# Designing a minibinder for a Listeria floridensis DUF1433 protein

The target is a DUF1433 domain-containing protein from Listeria floridensis.

Target sequence: MKNQEKELIQEQKPRIEKFLNYNFNNIKSISLTNTYTNPTGVVHIEGYINDDKKLWIDAAVSGKNGVEVVNVTNYIDDHYVKPQYRYKFKNVTDIETEEKAKKKESSSTTTPKKRTFSSRYLR

Starting binder: MDNDELLRKVQQKLQEAKRELKKDKDKPVIIELDDNFYVILTKDGGTLIVIKDEGDILVVAKVEYPPKEDFGINITDVAFMAVAFYKEAKK

Computed backbone of the complex, before any changes:
């Protein structure tokens, strides 16, 4: 039970950090403290940011991939959200897809693998 | 639409609605997820409304988040409930 909680937090922490750092400014630290299961059977991971327990966060472990969205207090939403994401946050799966695409582009010294990119785009 | 994509879209709509609710907490925000499939957000939580074709009965579920939430609404919990009821309504 205690090991399962630590294991889940460790597994999901990278996804929680990715969501928060992508969508919000000034995330200096992220502390994940415990889990609970809501009445409908959904497991949640609780924590807080920036060493301030009033800046708490709550991430539902959802779907096949785990955490996609982190619920935050109104204060975090009002003062930390990046302006371009205020009404339309990006979930973890979309962030990961974007990051993989960027890694391929930045690997310009290696062999290009895109079959369609041959001649049309090099002009 | 697969279940993960549906959940993400519902969460997105609920985030937008939560911001509208902040502007006037006494005015409910109504979100249409699909034809005949609605969520109503209030300061006390989310209410799920499912309207069957032919105008038959609706199913109402209310999700209330624990008081430690500033806003009183956990959009993730409301999204899970909405997707679960949507899938049941489709049979």
């Amino acid at each position: 039970m205690k090991n399962q909680e630590k294991e889940l937090i460790q597994e999901q922490k990278p996804r929680i950090e990715k969501f928060l750092n992508y969508n919000f400014n000034n995330i200096k630290s992220i502390s994940l403290t415990n889990t609970y299961t809501n009445p409908t059977g959904v497991v949640h991971i609780e924590g807080y940011i920036n060493d301030d327990k009033k800046l708490w966060i709550d991430a539902a472990v959802s779907g096949k991939n785990g955490v996609e969205v982190v619920n935050v207090t109104n204060y975090i939403d009002d003062h930390y959200v990046k302006p371009q994401y205020r009404y339309k946050f990006k979930n973890v799966t979309d962030i990961e897809t974007e990051e993989k695409a960027k890694k391929k582009e930045s690997s310009s010294t290696t062999t290009p693998k895109k079959r369609t990119f041959s001649s049309r785009y090099l002009r | 639409m697969d279940n993960d994509e549906l959940l993400r879209k519902v969460q997105q709509k609920l985030q937008e609605a939560k911001r509208e609710l902040k502007k006037d907490k006494d005015k409910p925000v109504i979100i249409e997820l699909d034809d005949n499939f609605y969520v109503i957000l209030t300061k006390d939580g989310g209410t799920l409304i499912v309207i069957k074709d032919e105008g038959d009965i609706l199913v109402v579920a209310k999700v209330e988040y624990p008081p430690k939430e500033d806003f009183g609404i956990n959009i993730t919990d409301v999204a899970f409930m909405a997707v679960a009821f949507y899938k049941e309504a489709k049979k």

Every structure and outcome here comes from a model's prediction, and none from an experiment.

## The first helix

Q: If we introduce E20L into the starting binder, our first working design, should we expect it to improve?

A: No, expect a decline. Position 20 lies in the binder's first helix. Neither version settles convincingly on the target, so contacts cannot explain the result. The working design stays as it is.

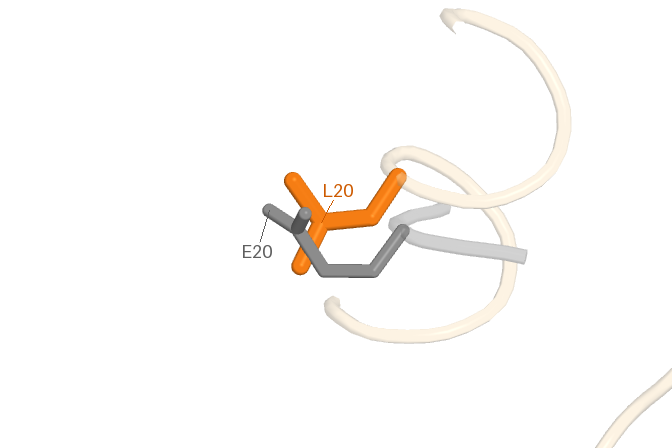
E20L has no target residue near enough to draw; in the close-ups, old side chains are gray, new ones orange and target residues blue. Throughout, dashed lines are the polar contacts of just the one model drawn; the text follows the consensus of the predictions, so the two can differ.

Q: Is the binder worse after Q15L+K22R+D24N than the working design is?

A: No, it is predicted to bind better, and it now has a defined position on the target. In the first helix, Leu15 rests against target Phe89, while Arg22 lies along target Asn74 and forms salt bridges with target Asp77 and Asp78. Asn24, in a loop, makes no lasting contact. Leucine suits an aromatic neighbour and arginine an acidic patch, but the credit cannot be divided. All three substitutions are kept.

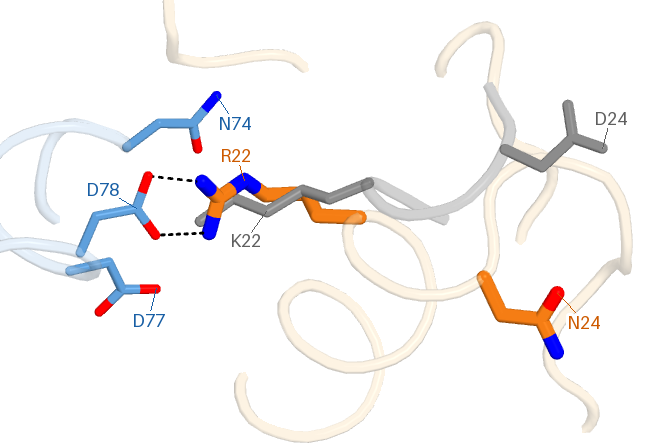
K22R and D24N are shown with target Asn74, Asp77 and Asp78.

Q: Does E20L+F71I undermine what the working design already does well?

A: No, it is predicted to build on it. Binder Glu20 has no stable partner, whereas Leu20 meets the ring of target Tyr87. In a binder loop, Ile71 touches target Trp56, Asn71 and Val72, as phenylalanine does. Leu20 may help now that the helix is placed against the target, though this trial does not isolate it. Both are carried forward.

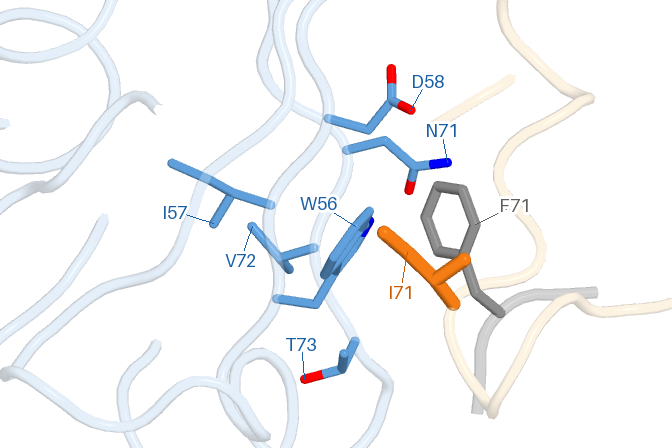
F71I is shown with target residues including Trp56, Asn71 and Val72.

Q: Would the Q12K variant be a stronger or a weaker candidate?

A: Weaker, the prediction suggests. Gln12, in the first helix, hydrogen-bonds to target Asn91 and the backbone of target Phe89. Lysine still touches Phe89 and gains a salt bridge to target Asp94, but gives up those hydrogen bonds, and binder Arg8, Arg19 and Asp77 lose some packing. An amide, able to both donate and accept hydrogen bonds, seems to fit here better than a charge. Gln12 stays.

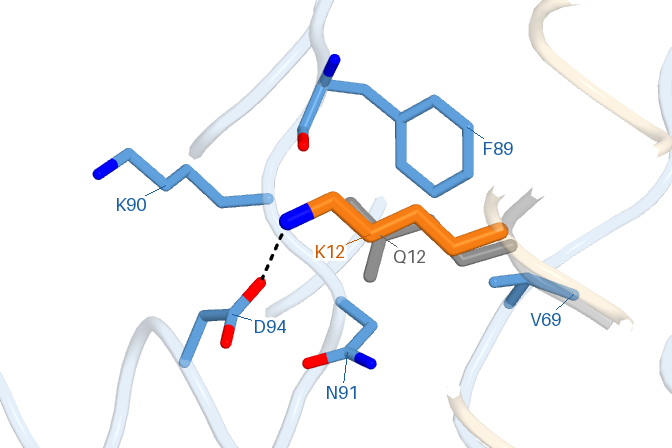
Q12K is shown with target residues including Phe89, Asn91 and Asp94.

## The long loop and its surroundings

Q: Is it true that D4E+Y65F+E69P+N74Q would leave binding unaffected?

A: No, predicted binding rises. Glu4, in the first helix, keeps aspartate's contacts with target Gly63 and Lys64. In the binder's long loop, Phe65 sits against target Thr40, which tyrosine only grazes. Pro69 brushes target Trp56, where glutamate has no regular contact, and Gln74 turns a faint touch on target Asn38 into a hydrogen bond.

Binder Lys18 also gains a bond to the backbone of target Val72, and binder Lys68 engages target Tyr36 and Trp56, although Leu20 leaves target Tyr87. A better-seated loop is a plausible cause, but no single substitution can claim it. All four are kept.

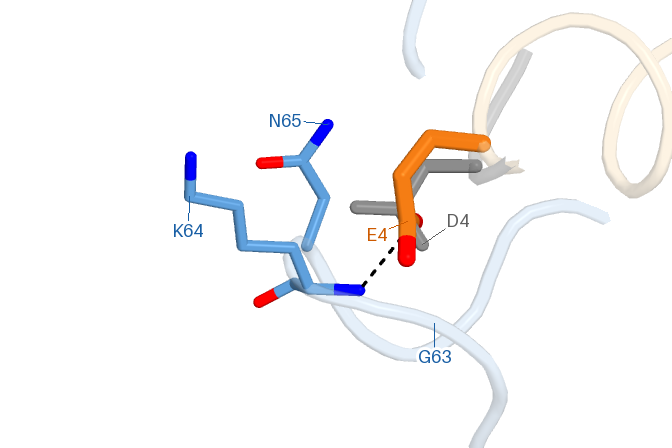
D4E is shown with target Gly63, Lys64 and Asn65.

Q: Might you tell me whether V59A makes this a weaker binder?

A: Not weaker; stronger, in fact, by prediction. Position 59 is in the binder's fourth strand, and neither side chain holds a contact with the target. Elsewhere, binder Leu20 regains target Tyr87 and binder Thr76 meets target Val42. The smaller residue may let the fold settle differently, an indirect effect. Ala59 joins the working design.

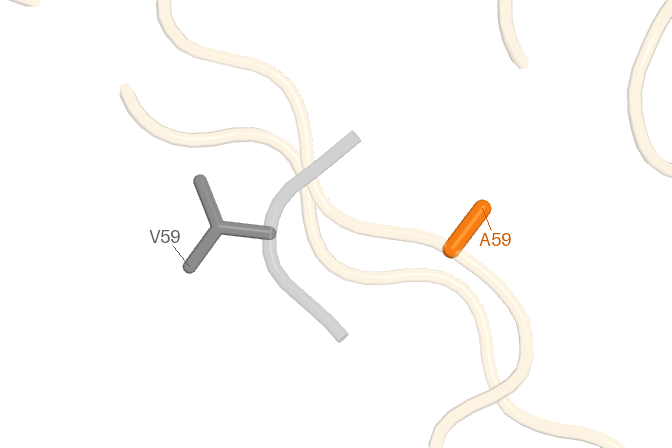
V59A is shown with the old binder laid onto the new pose and no target residue near enough to draw.

Q: If we introduce K68W, should we expect the binder to improve?

A: No, expect a decline. From the long loop, Lys68 forms salt bridges with target Glu46 and Asp58, hydrogen-bonds to target Tyr36 and lies against target Trp56. Tryptophan keeps none of this. Binder Ile73 picks up Trp56 and Asp58, but binder Asp70 loses its backbone bond to target Asn74, and Leu20 and Phe65 lose packing. This acidic site appears to need a flexible, positive side chain, so Lys68 stays.

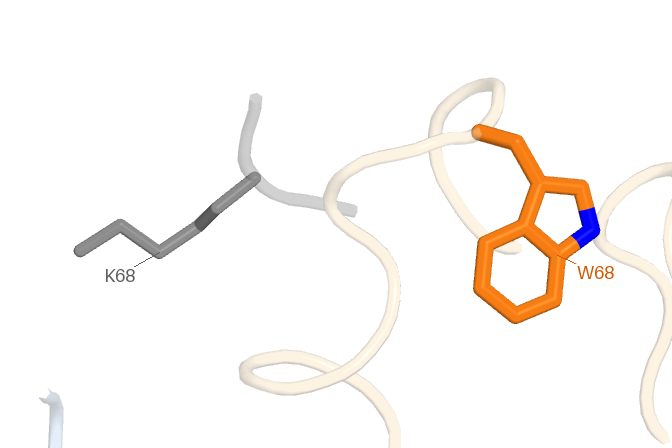
K68W is shown with the old binder laid onto the new pose and no target residue near enough to draw.

## The first helix beside target Asp77 and Tyr87

Q: Is the binder worse after R19H+D35E than the working design is?

A: Yes, it is predicted to bind far worse. Arg19, in the first helix, forms a salt bridge with target Asp77, bonds to the backbone of target Tyr85 and Arg86, and touches target Phe89. Histidine hydrogen-bonds to Asp77 and rests on Arg86 and Tyr87, without the backbone bonds or the Phe89 contact. Binder loop position 35 stays clear of the target with either side chain. The drop cannot be assigned to one substitution, and neither is kept.

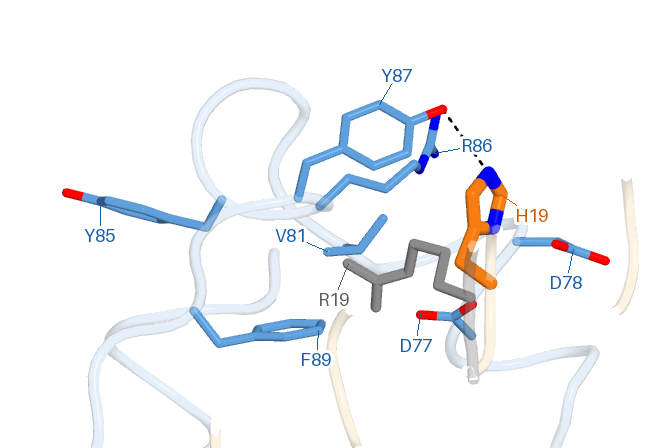
R19H is shown with target residues including Asp77, Tyr85, Arg86, Tyr87 and Phe89.

Q: Does R19Q+K23V undermine what the working design already does well?

A: No, it keeps pace in the prediction. Gln19 replaces the salt bridge to target Asp77 with a hydrogen bond and lies against target Tyr87 and Phe89. One helical turn along, Val23 rests on Tyr87, which lysine only skims, and binder Leu15 reaches target Phe19. Either position 19 can do without a charge or the added packing compensates. The working design is unchanged.

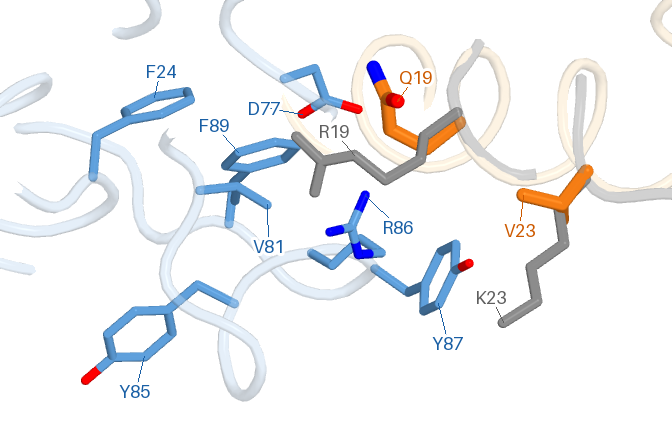
R19Q and K23V are shown with target residues including Asp77, Tyr87 and Phe89.

Q: Would the R19Y variant be a stronger or a weaker candidate?

A: Much weaker, as modelled. Tyrosine lies against target Tyr87 and Phe89 but loses arginine's salt bridge to target Asp77 and its backbone bonds. Binder Arg22 picks up Asp77, apparently without making up the loss. Aromatic packing seems a poor replacement for a polar link from position 19 to that aspartate. Tyr19 is dropped.

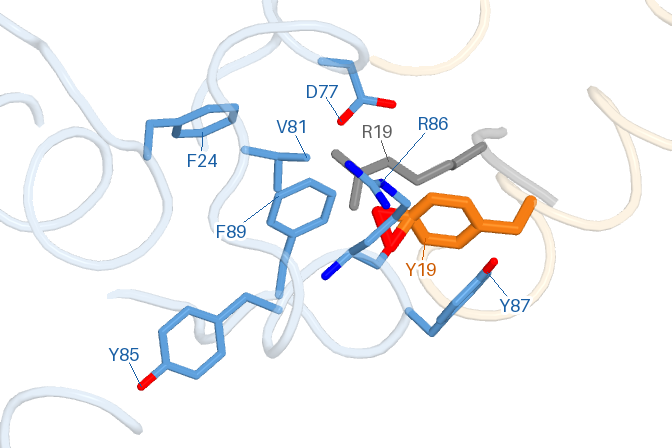
R19Y is shown with target residues including Asp77, Arg86, Tyr87 and Phe89.

Q: Is it true that L7F+E16Q+R19Q+R22Y would leave binding unaffected?

A: Yes, predicted binding is essentially unaffected. All four lie in the first helix. Phe7 makes firmer contact with target Ser62 than leucine does. Gln16 shifts glutamate's backbone bond from target Phe89 to Tyr87 and touches less of that loop. Gln19 again hydrogen-bonds to target Asp77, while Tyr22 trades the salt bridge with target Asp78 for packing. Gains and losses may cancel, and none is kept.

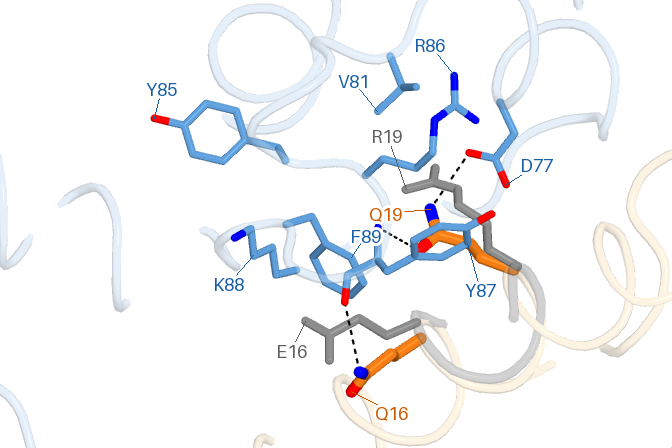
R19Q and E16Q are shown with target residues including Asp77, Tyr87, Lys88 and Phe89.

## The second helix

Q: Could you tell me whether D77V in the binder weakens its hold on the target?

A: Yes, the predicted binding is far weaker. Binder Asp77, in the second helix, hydrogen-bonds to target Asn38, Thr40 and His44 and touches target Val42. Valine's side chain cannot form hydrogen bonds, and the model no longer places the binder reliably. This polar cluster probably anchors the interface, and the aspartate stays.

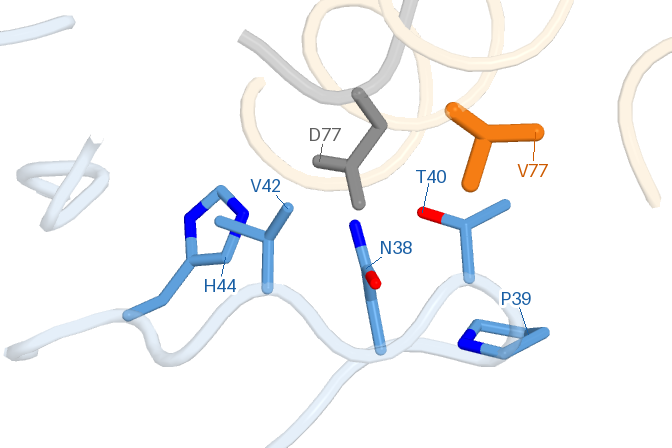
D77V is shown with target Asn38, Pro39, Thr40, Val42 and His44.

## Target loops along the two helices

Q: If we introduce E16V+K25P, should we expect the binder to improve?

A: Yes, improvement is expected. Val16 gives up glutamate's contact with target Lys88 and its bond to the backbone of target Phe89, but still sits against Tyr87 and Phe89. Binder Arg19 shifts its packing from Phe89 to Tyr87 and releases the backbone of target Tyr85. Loop position 25 has no lasting contact before or after. Valine may suit the aromatic rings, or proline may stiffen the loop. Both are carried forward.

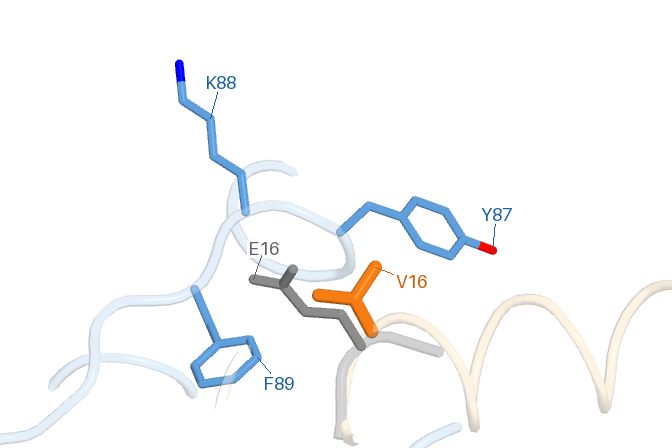
E16V is shown with target Tyr87, Lys88 and Phe89.

Q: Is the binder worse after R19H alone than the working design is?

A: No, it is predicted to bind better. Histidine swaps the salt bridge to target Asp77 for a hydrogen bond and stays against target Arg86, while losing Tyr87 and the bond to Arg86's backbone. Binder Arg22 takes up a salt bridge with Asp77, binder Lys9 pairs with target Asp94, and Leu15 reaches target Phe19, though Gln12 loses its packing on Phe89.

The earlier histidine variant also carries D35E and lacks Val16 and Pro25, so either difference could explain the opposite result. His19 is kept.

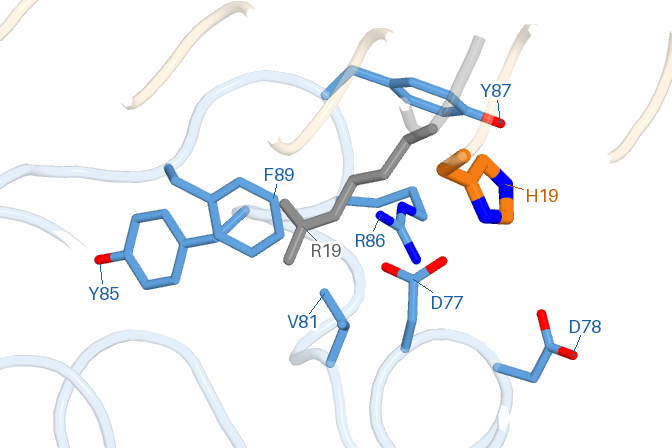
R19H is shown with target residues including Asp77, Asp78, Arg86 and Tyr87.

Q: Does K18E undermine what the working design already does well?

A: Yes, it undermines it severely in the prediction. Lys18, in the first helix, hydrogen-bonds to target Asn71 and the backbone of target Val72. Glutamate finds no stable partner, and binder Phe65 and Ile71 also lose packing. The likely reason is that a carboxylate is shorter and cannot donate a hydrogen bond to a backbone carbonyl. Lys18 stays.

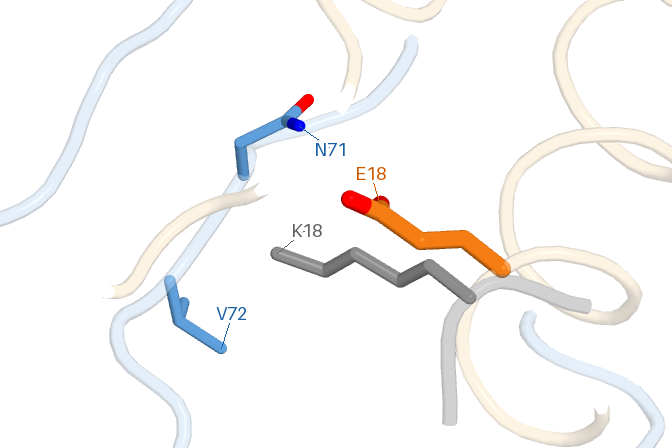
K18E is shown with target Asn71 and Val72.

Q: Would the I75V variant be a stronger or a weaker candidate?

A: Neither; it is predicted to be about equivalent. Ile75, in the second helix, rests on target Asn71. The shorter valine only grazes Asn71 and Val69, while binder Leu15 moves into contact with Asn71, perhaps compensating. The working design keeps Ile75.

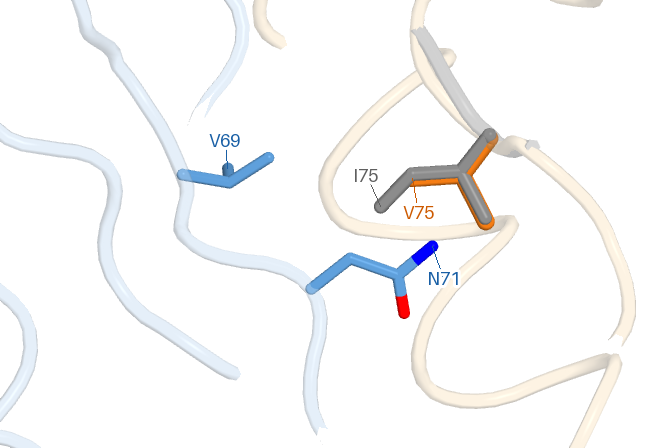
I75V is shown with target Val69 and Asn71.

## The whole interface

The best design is the one produced by R19H alone. It has a confidently modelled interface and is predicted to bind far better than the starting binder.

Final sequence: MDNEELLRKVQQKLLVAKHLLRKNPDKPVIIELDDNFYVILTKDGGTLIVIKDEGDILAVAKVEFPPKPDIGIQITDVAFMAVAFYKEAKK

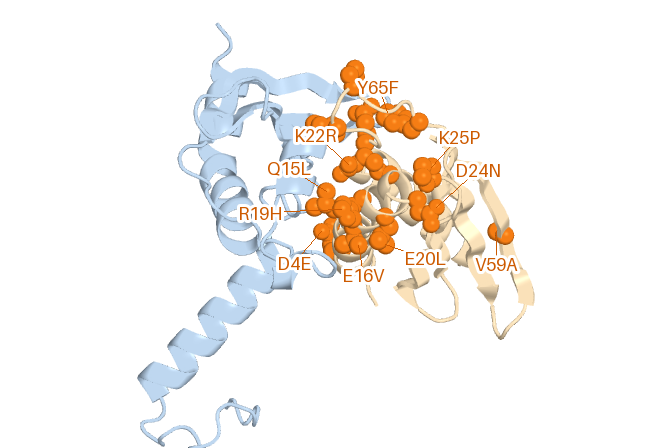
The final complex shows the target in pale blue and the binder in pale orange, with side chains that differ from the start as orange spheres.

The predictions favor polar anchors at specific binder positions: aspartate at 77 for target Asn38, Thr40 and His44, and lysine at 18 for target Asn71 and Val72. They also favor lysine at 68 for target Glu46 and Asp58, and glutamine at 12 for target Asn91 and the Phe89 backbone. Position 19 does best with a polar link to target Asp77, although histidine's success depends on the rest of the sequence. Beside it, Arg22 pairs with target Asp77 and Asp78.

Around these anchors, the favored designs put nonpolar side chains at binder positions 15, 16 and 20 against target Phe89 and Tyr87, at 65 against Thr40, and at 71 against Trp56. These all come from combined substitutions, so their individual worth is less certain. Away from the interface, alanine is favored over valine at 59.

The predictions argue against trading a polar anchor for a hydrophobic or aromatic residue, as in D77V, K68W and R19Y. They also discourage reversing the charge at 18, or giving up the hydrogen bonds at 12 for a new salt bridge.